Point mutations in a minibinder against ribosomal protein bS6

The target was the small ribosomal subunit protein bS6 from Bacillota.

Target sequence: MGAKKASRRPKLGGANMKKYEIMYILNATLEETARKEEVSKLQSILEKNGAKVTDTKEWGVKDLAYPIKKQSKGYYVVLKVSAEAASLKEFDRLAKLDTNVIRHLITVDQD

Starting binder sequence: ESPGERRRKLKALKAKLIPGFDEALQRLFPDSPAKRRMYRRRFLVDLAKASSTDGAATVFEIYVAKAERDAQ

Predicted structure:
């Protein structure tokens, strides 16, 4: 029993899954087509890395609570995600590099 | 900008954001000290992890949005 669980490459899926909430904010000036592509791209990054997106809510354009010299509005998207923490690393990295993503934060979902 | 200047600016921003979030919590949850304490604790944990002014502003933005959603 322990030998299979102690293999050199333990399975990452399922065993350490936690619920996360990811809120990200897109540039409010994106045209609808570009915005749809961004939403699809960001969800695909999660899914390719072993995360399961269980809910997506697009809140739309809202005023930023703390505009820092760039913009006063953003397009808010909220994801509910079931994943191992390692599966979120690539999303976090790529979202930081994505110039269409103004802000994002991954938090543990409060049950 | 020198590393010392970055640290001072980050510290100053965090010091400003904390009372700003407390004001938001008082507005959103005037009758629930328990909700204010819960959101404040979670906010402070994530704010402490922020290593840049952009990161700190992000934590503030997201937690205000979370609290506003809950207050509806």
């Amino acid at each position: 029993m322990g030998a299979k669980k102690a293999s050199r490459r333990p399975k990452l899926g399922g065993a350490n899954m936690k619920k996360y909430e990811i809120m990200y904010i897109l540039n409010a000036t994106l045209e609808e087509t570009a915005r749809k592509e961004e939403v699809s791209k960001l969800q695909s990054i999660l899914e390719k890395n072993g995360a399961k997106v269980t809910d997506t809510k697009e809140w739309g354009v809202k005023d930023l609570a703390y505009p820092i010299k760039k913009q006063s509005k953003g397009y808010y998207v909220v994801l509910k995600v079931s994943a191992e923490a390692a599966s979120l690393k690539e999303f976090d990295r790529l979202a930081k590099l994505d110039t269409n993503v103004i802000r994002h934060l991954i938090t543990v979902d409060q049950d | 900008e020198s590393p010392g200047e970055r640290r001072r600016k980050l510290k100053a921003l965090k010091a400003k954001l904390i009372p700003g979030f407390d004001e938001a919590l008082q507005r959103l949850f005037p009758d629930s000290p328990a909700k204010r304490r819960m959101y404040r604790r979670r906010f402070l944990v994530d704010l402490a992890k922020a290593s840049s002014t952009d990161g700190a502003a992000t934590v503030f933005e997201i937690y205000v949005a979370k609290a506003e959603r809950d207050a509806q």

All structures and outcomes here were computed, with a predicted interface score deciding each comparison in place of a measurement.

Trial 1 introduced V59A and K66I into the starting design, the first parent sequence, and the variant was predicted to bind far worse. Both positions lay in binder helix 3. Residue 59 only grazed the target's Leu105, whether valine or alanine. Lys66, however, had formed a salt bridge with target Glu21 and had hydrogen bonded to and packed against target Thr107. Isoleucine, with no charge or polar group, merely brushed target Glu21 and Met23. That looked like the more damaging change, though this trial could not separate the two.

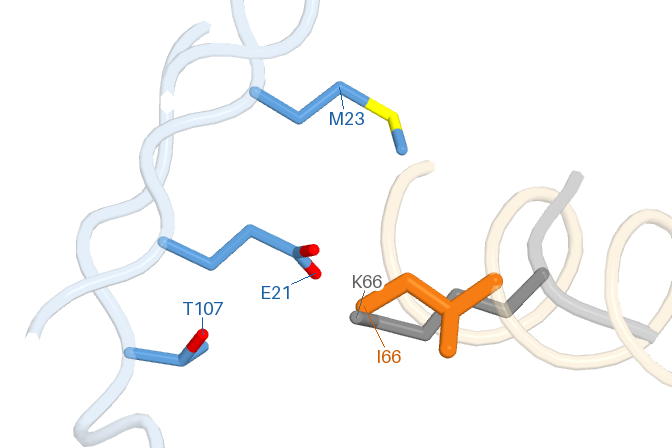
K66I near target Glu21, Met23 and Thr107, with the old side chain in gray, the new one in orange and target residues in blue. Throughout, dashed lines are the polar contacts of just the one model drawn; the description keeps to bonds found in a majority of the models.

Trial 2, E61R, came out far behind in the prediction. In helix 3 of the parent, Glu61 lay against target Leu64, Ala65 and Arg103, and made hydrogen bonds to the target's Tyr76 and to its backbone at Ala65 and Tyr66. The variant could not be placed reliably on the target. A carboxylate accepts hydrogen bonds from backbone NH groups, whereas arginine is a longer, positively charged donor, so it probably could not fill the same role.

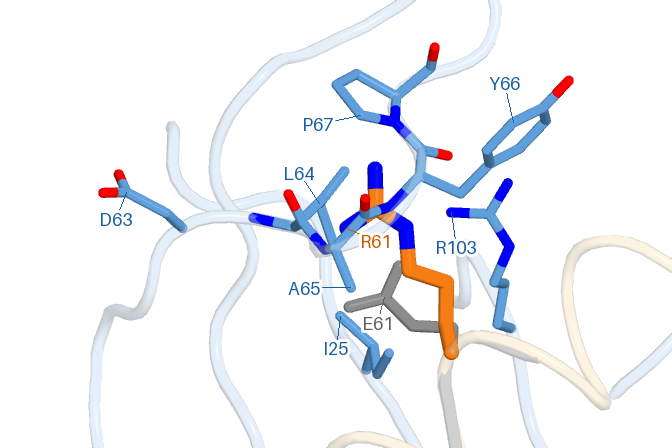
E61R laid onto the parent's pose, with target residues including Ala65, Tyr66 and Arg103.

In trial 3, R69H left the prediction about where it was. Arg69, near the end of binder helix 3, had paired with target Glu21 and rested on target Trp59, while sitting close to the like charge of target Lys80. Histidine kept only the tryptophan contact. Either that salt bridge was worth little, or relief from the repulsion offset its loss. The parent sequence was retained.

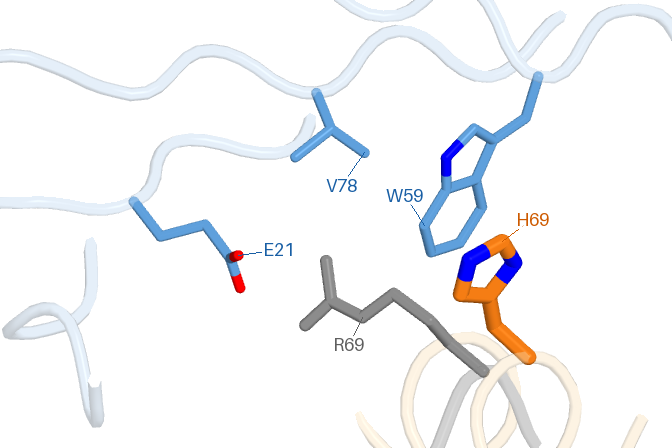
R69H beside target Glu21, Trp59 and Val78.

Trial 4 made K66I alone, and this variant was expected to be a far weaker binder. As before, the salt bridge to target Glu21 and the contacts with target Thr107 gave way to glancing contact. The lysine mutation was thus enough to cause a large drop without V59A, presumably because this site called for a long side chain with a charged, hydrogen-donating tip.

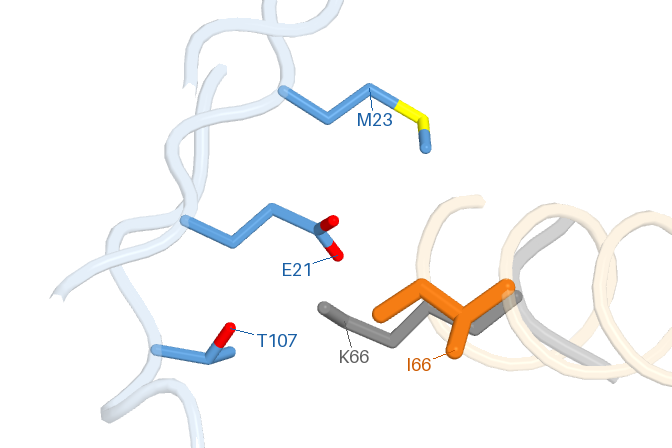
K66I with target Glu21, Met23 and Thr107.

Trial 5 combined E61Y with I62L and was far inferior by the score. No dependable bound structure emerged, leaving only the old contacts to reason from. Tyrosine removed the carboxylate behind the hydrogen bonds of binder Glu61, while leucine changed the branching of a side chain that had fitted against target Met23, Ile25 and Leu105. Trial 2 made position 61 the likelier culprit, but the effect of I62L stayed unknown.

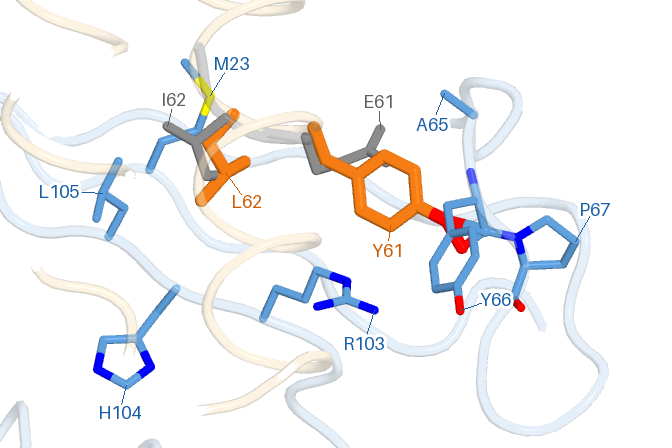
E61Y and I62L among target residues including Met23, Tyr66, Arg103 and Leu105.

In trial 6, the pairing of T58I and K66I was computed to be highly unfavorable. Thr58 in binder helix 3 had leaned on target Arg103, and the modelled complex was too uncertain to show what isoleucine did there. Since K66I caused a large drop by itself, the result showed only that T58I did not rescue it.

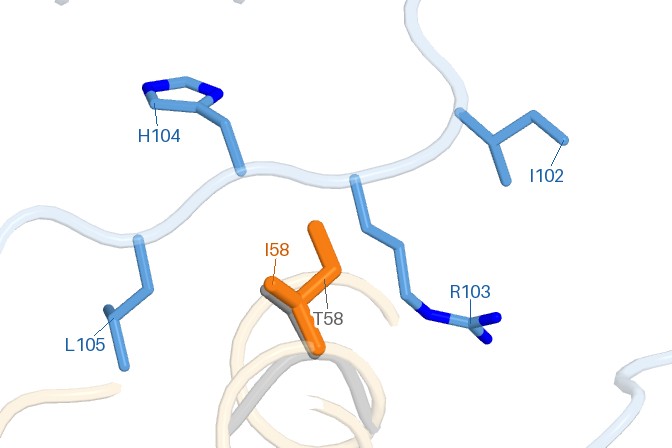
T58I superimposed on the parent's pose, near target Ile102, Arg103, His104 and Leu105.

Trial 7 brought in K66Y and R69P, and predicted binding was much worse. The variant had no trustworthy placement. Together the mutations removed both of the binder's salt bridges to target Glu21, and proline, which lacks a backbone NH, may also have disturbed the end of helix 3. Their separate shares could not be determined.

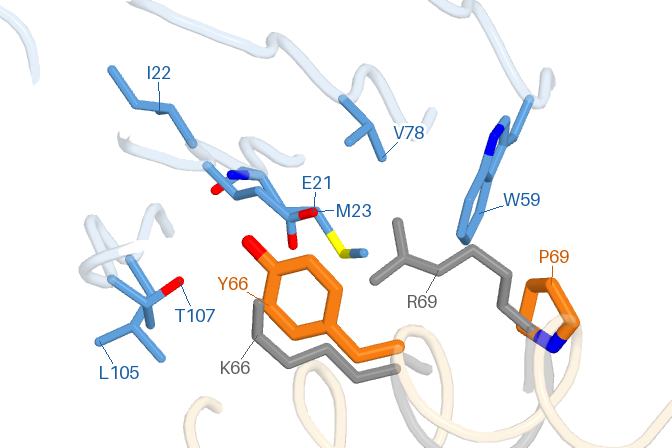
K66Y and R69P with target residues including Glu21, Trp59 and Thr107.

With A65I, trial 8 came out behind the parent sequence in the prediction. The binder's Ala65, in helix 3, had sat against target Met23 and Tyr76. Isoleucine kept both contacts and also reached target Trp59, but binder Ile62 lost target Ile25, and binder Val64 lost the target's own Ala65. The larger side chain probably nudged the helix out of its close fit, gaining contact locally at its neighbors' expense.

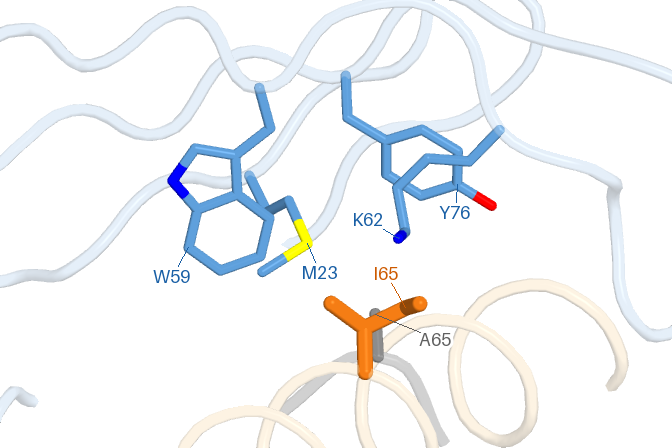
A65I amid target Met23, Trp59, Lys62 and Tyr76.

Trial 9, K16M with F60L, gave what was expected to be a weaker binder. Position 16 in helix 1 had no consistent contact with the target before or after. Phe60 in helix 3 had covered both Ala65 and Tyr66 in a target loop, whereas leucine reached only Tyr66. Losing the broad aromatic ring was a plausible cause, although an indirect effect of K16M could not be excluded.

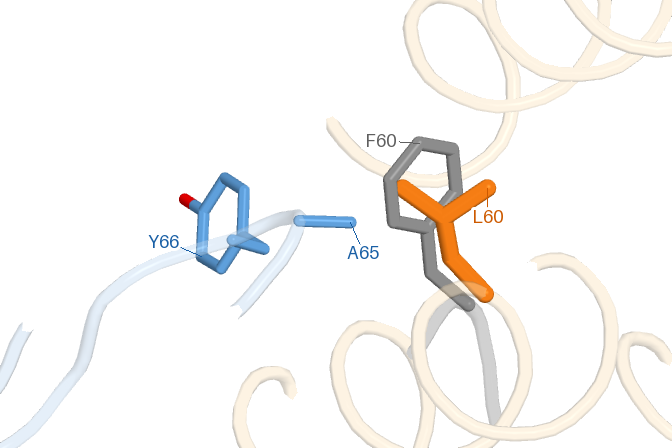
F60L next to target Ala65 and Tyr66.

Trial 10 paired D46R with E61Q and was inferior by the score. In binder helix 2, Asp46 had only skimmed the target, while arginine packed against target Leu105 and hydrogen bonded to the backbone of target Ile106. Binder Asp54 also gained a salt bridge with target Arg103. Gln61 kept the bond to the target's Tyr66 backbone and touched its Ile25, but lost the bonds to its Ala65 backbone and Tyr76, along with the packing on Arg103. Those losses seemed to outweigh the gains, suggesting that even a similarly sized amide was a poor substitute for the carboxylate, though neither mutation was tested alone.

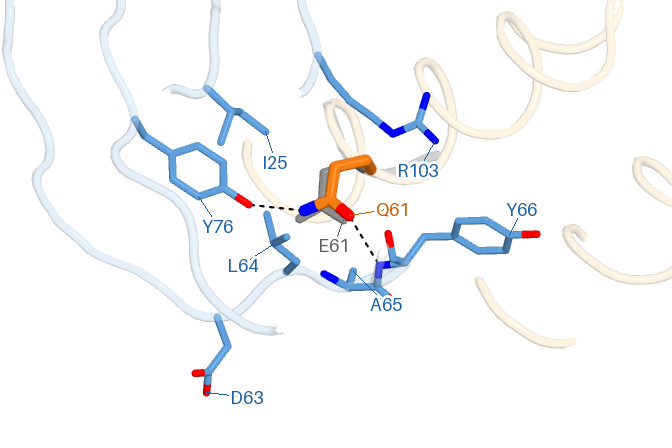
E61Q with target residues including Ala65, Tyr66, Tyr76 and Arg103.

In trial 11, A57P and R69Q made no appreciable difference to the score, and neither was kept. Proline lay against target Tyr66 as alanine had, and was perhaps tolerated because position 57 came early in helix 3, where a backbone NH is less needed. Gln69 stayed on target Trp59 without the salt bridge to target Glu21, again suggesting that this particular bridge was dispensable.

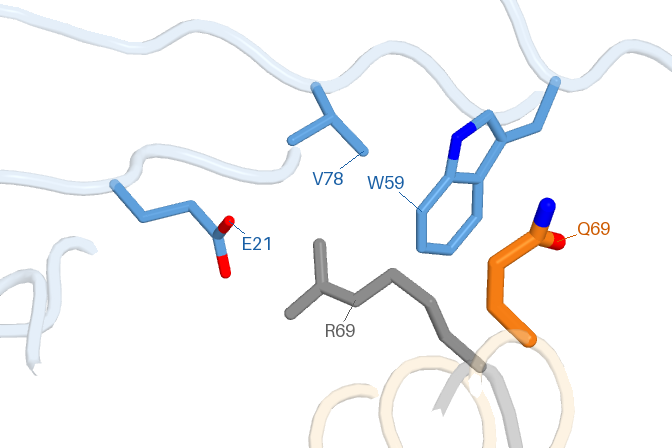
R69Q alongside target Glu21, Trp59 and Val78.

Trial 12 tested R42T with V64A, and the variant was predicted to bind worse. Arg42 in binder helix 2 had reached target Gln110, but threonine found no regular partner. In helix 3, trimming Val64 to alanine reduced its packing on target Ala65 to a faint touch. Both shorter side chains gave up contact, and either could have accounted for the decline.

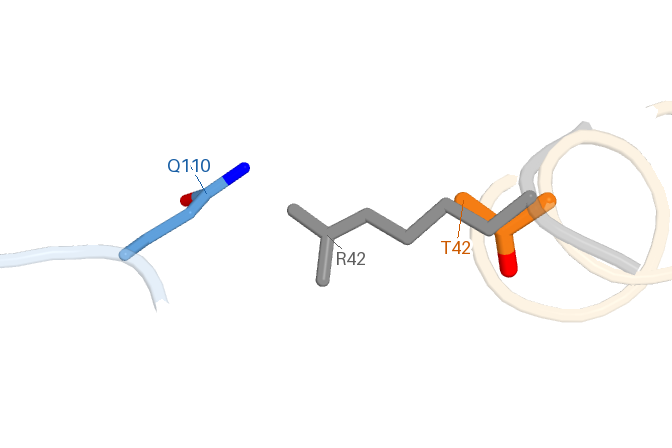
R42T and target Gln110.

Trial 13, D46Y, came out ahead in the prediction. Where the binder's aspartate had scarcely met target Leu105 and Thr107, tyrosine packed against Thr107 and hydrogen bonded to the backbone of target Val108. Its ring and hydroxyl apparently let helix 2 span the gap to this target strand, supplying both a packing surface and a polar contact. The D46Y variant became the parent sequence.

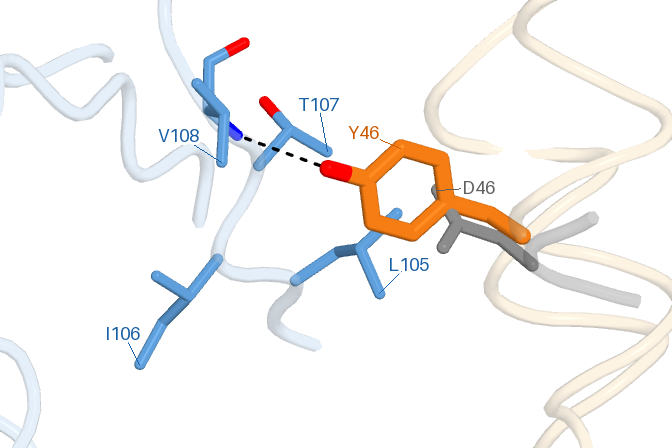
D46Y along target Leu105, Ile106, Thr107 and Val108.

Trial 14 added E61Y and K66N to that parent, a combination computed to be strongly unfavorable. Its binding geometry could not be predicted with confidence. The mutations removed the carboxylate that had bonded to the target's loop backbone and the positive charge that had paired with target Glu21. Binder Tyr46 evidently could not compensate for the loss of both.

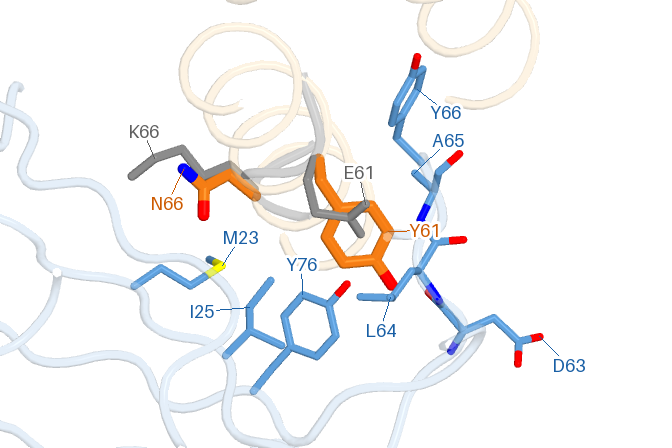
E61Y and K66N overlaid on the parent's pose, with target residues including Met23, Ala65, Tyr66 and Tyr76.

In trial 15, Y46E with S51E yielded an expected weaker binder. Glu46 still touched target Thr107 but lacked the hydrogen bond to target Val108. Farther away, binder Ile62 lost target Ile25, and binder Ala65 lost target Met23. Position 51, in a binder loop, made no lasting target contact in either form. The result fitted a useful role for Tyr46, although S51E might have contributed.

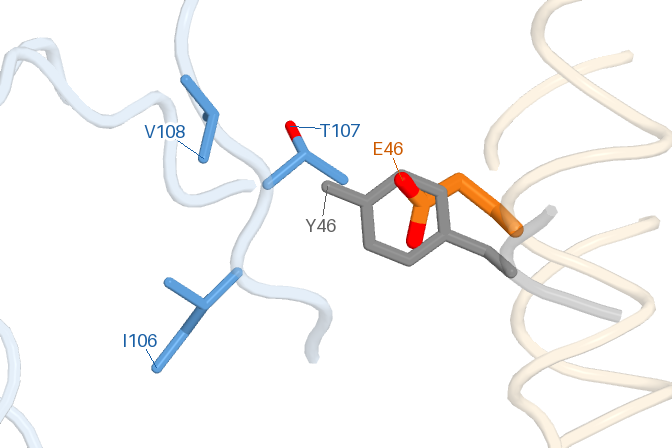
Y46E near target Ile106, Thr107 and Val108.

Trial 16 combined Y39W with R69H and was superior by the score. Neither tyrosine nor tryptophan at position 39 in helix 2 engaged the target consistently, and His69 again kept target Trp59 while giving up the bridge to target Glu21. The contacts did not explain the gain. R69H had been neutral in trial 3, which hinted at an indirect effect of Trp39, but that comparison used a different parent and Y39W was never tried alone. Both mutations entered the parent sequence.

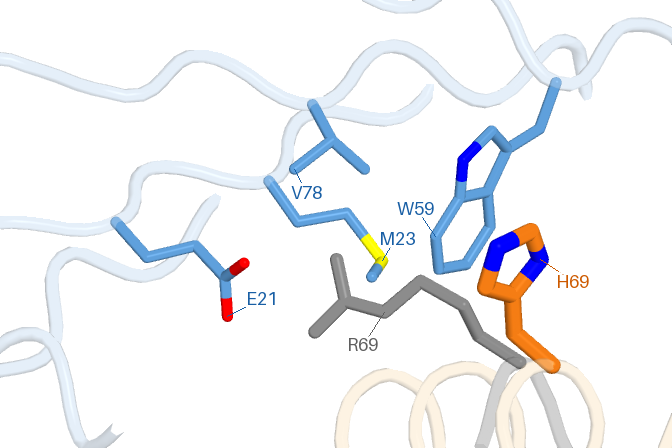
R69H with target Glu21, Met23, Trp59 and Val78.

Trial 17, A65L, was predicted to bind far worse than the updated parent. Leucine retained the contact with target Tyr76 but lost target Met23. Binder Leu13 also came away from target Tyr66, and binder Phe60 from target Ala65. As with isoleucine in trial 8, extra bulk here cost contacts elsewhere, suggesting that the space suited only a small side chain.

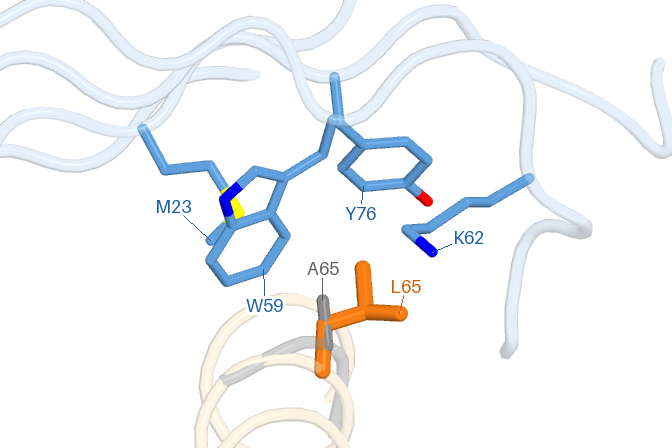
A65L among target Met23, Trp59, Lys62 and Tyr76.

The best design overall was therefore the one from trial 16, carrying Y39W, D46Y and R69H. It was predicted to bind far better than the starting design, with a confidently modelled interface.

Final binder sequence: ESPGERRRKLKALKAKLIPGFDEALQRLFPDSPAKRRMWRRRFLVYLAKASSTDGAATVFEIYVAKAEHDAQ

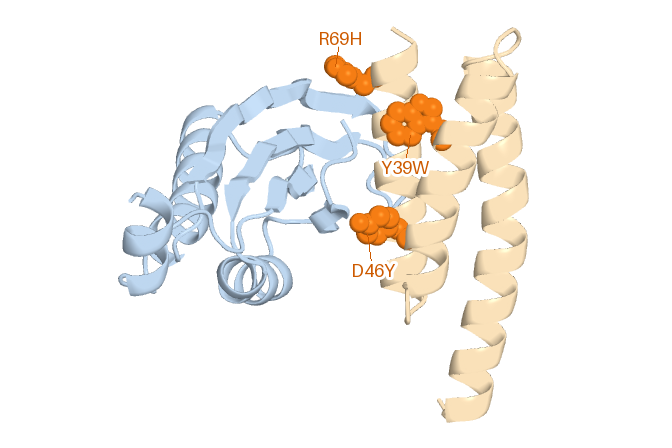
The whole final complex, with the target in pale blue, the binder in pale orange and the side chains of Trp39, Tyr46 and His69 as orange spheres.

Taken together, the predictions favored a binder that laid helix 3 closely across the target's strands and adjoining loop, held by two charged residues. Position 61 did best as glutamate, bonding to the target's Tyr76 and its Ala65 and Tyr66 backbone, and position 66 as lysine, pairing with target Glu21. Between them, a small alanine was preferred at position 65. Hydrophobic side chains surrounded this core in the final model: binder Leu13, Leu17 and Ala57 on target Tyr66, binder Phe60 and Val64 on target Ala65, and binder Val59, Ile62 and Tyr63 on target Leu105.

On helix 2, the predictions favored tyrosine at 46, reaching target Thr107 and Val108, and possibly a long arginine at 42, which ended up engaging target Gln110 and Asp111. Binder Trp39 had no clear interface role, and position 69 accepted arginine, histidine or glutamine against target Trp59. The changes to avoid, as computed, were replacing binder Glu61 or Lys66 and enlarging binder Ala65. Shrinking binder Arg42, Phe60 or Val64 also looked risky, although that evidence came only from paired mutations.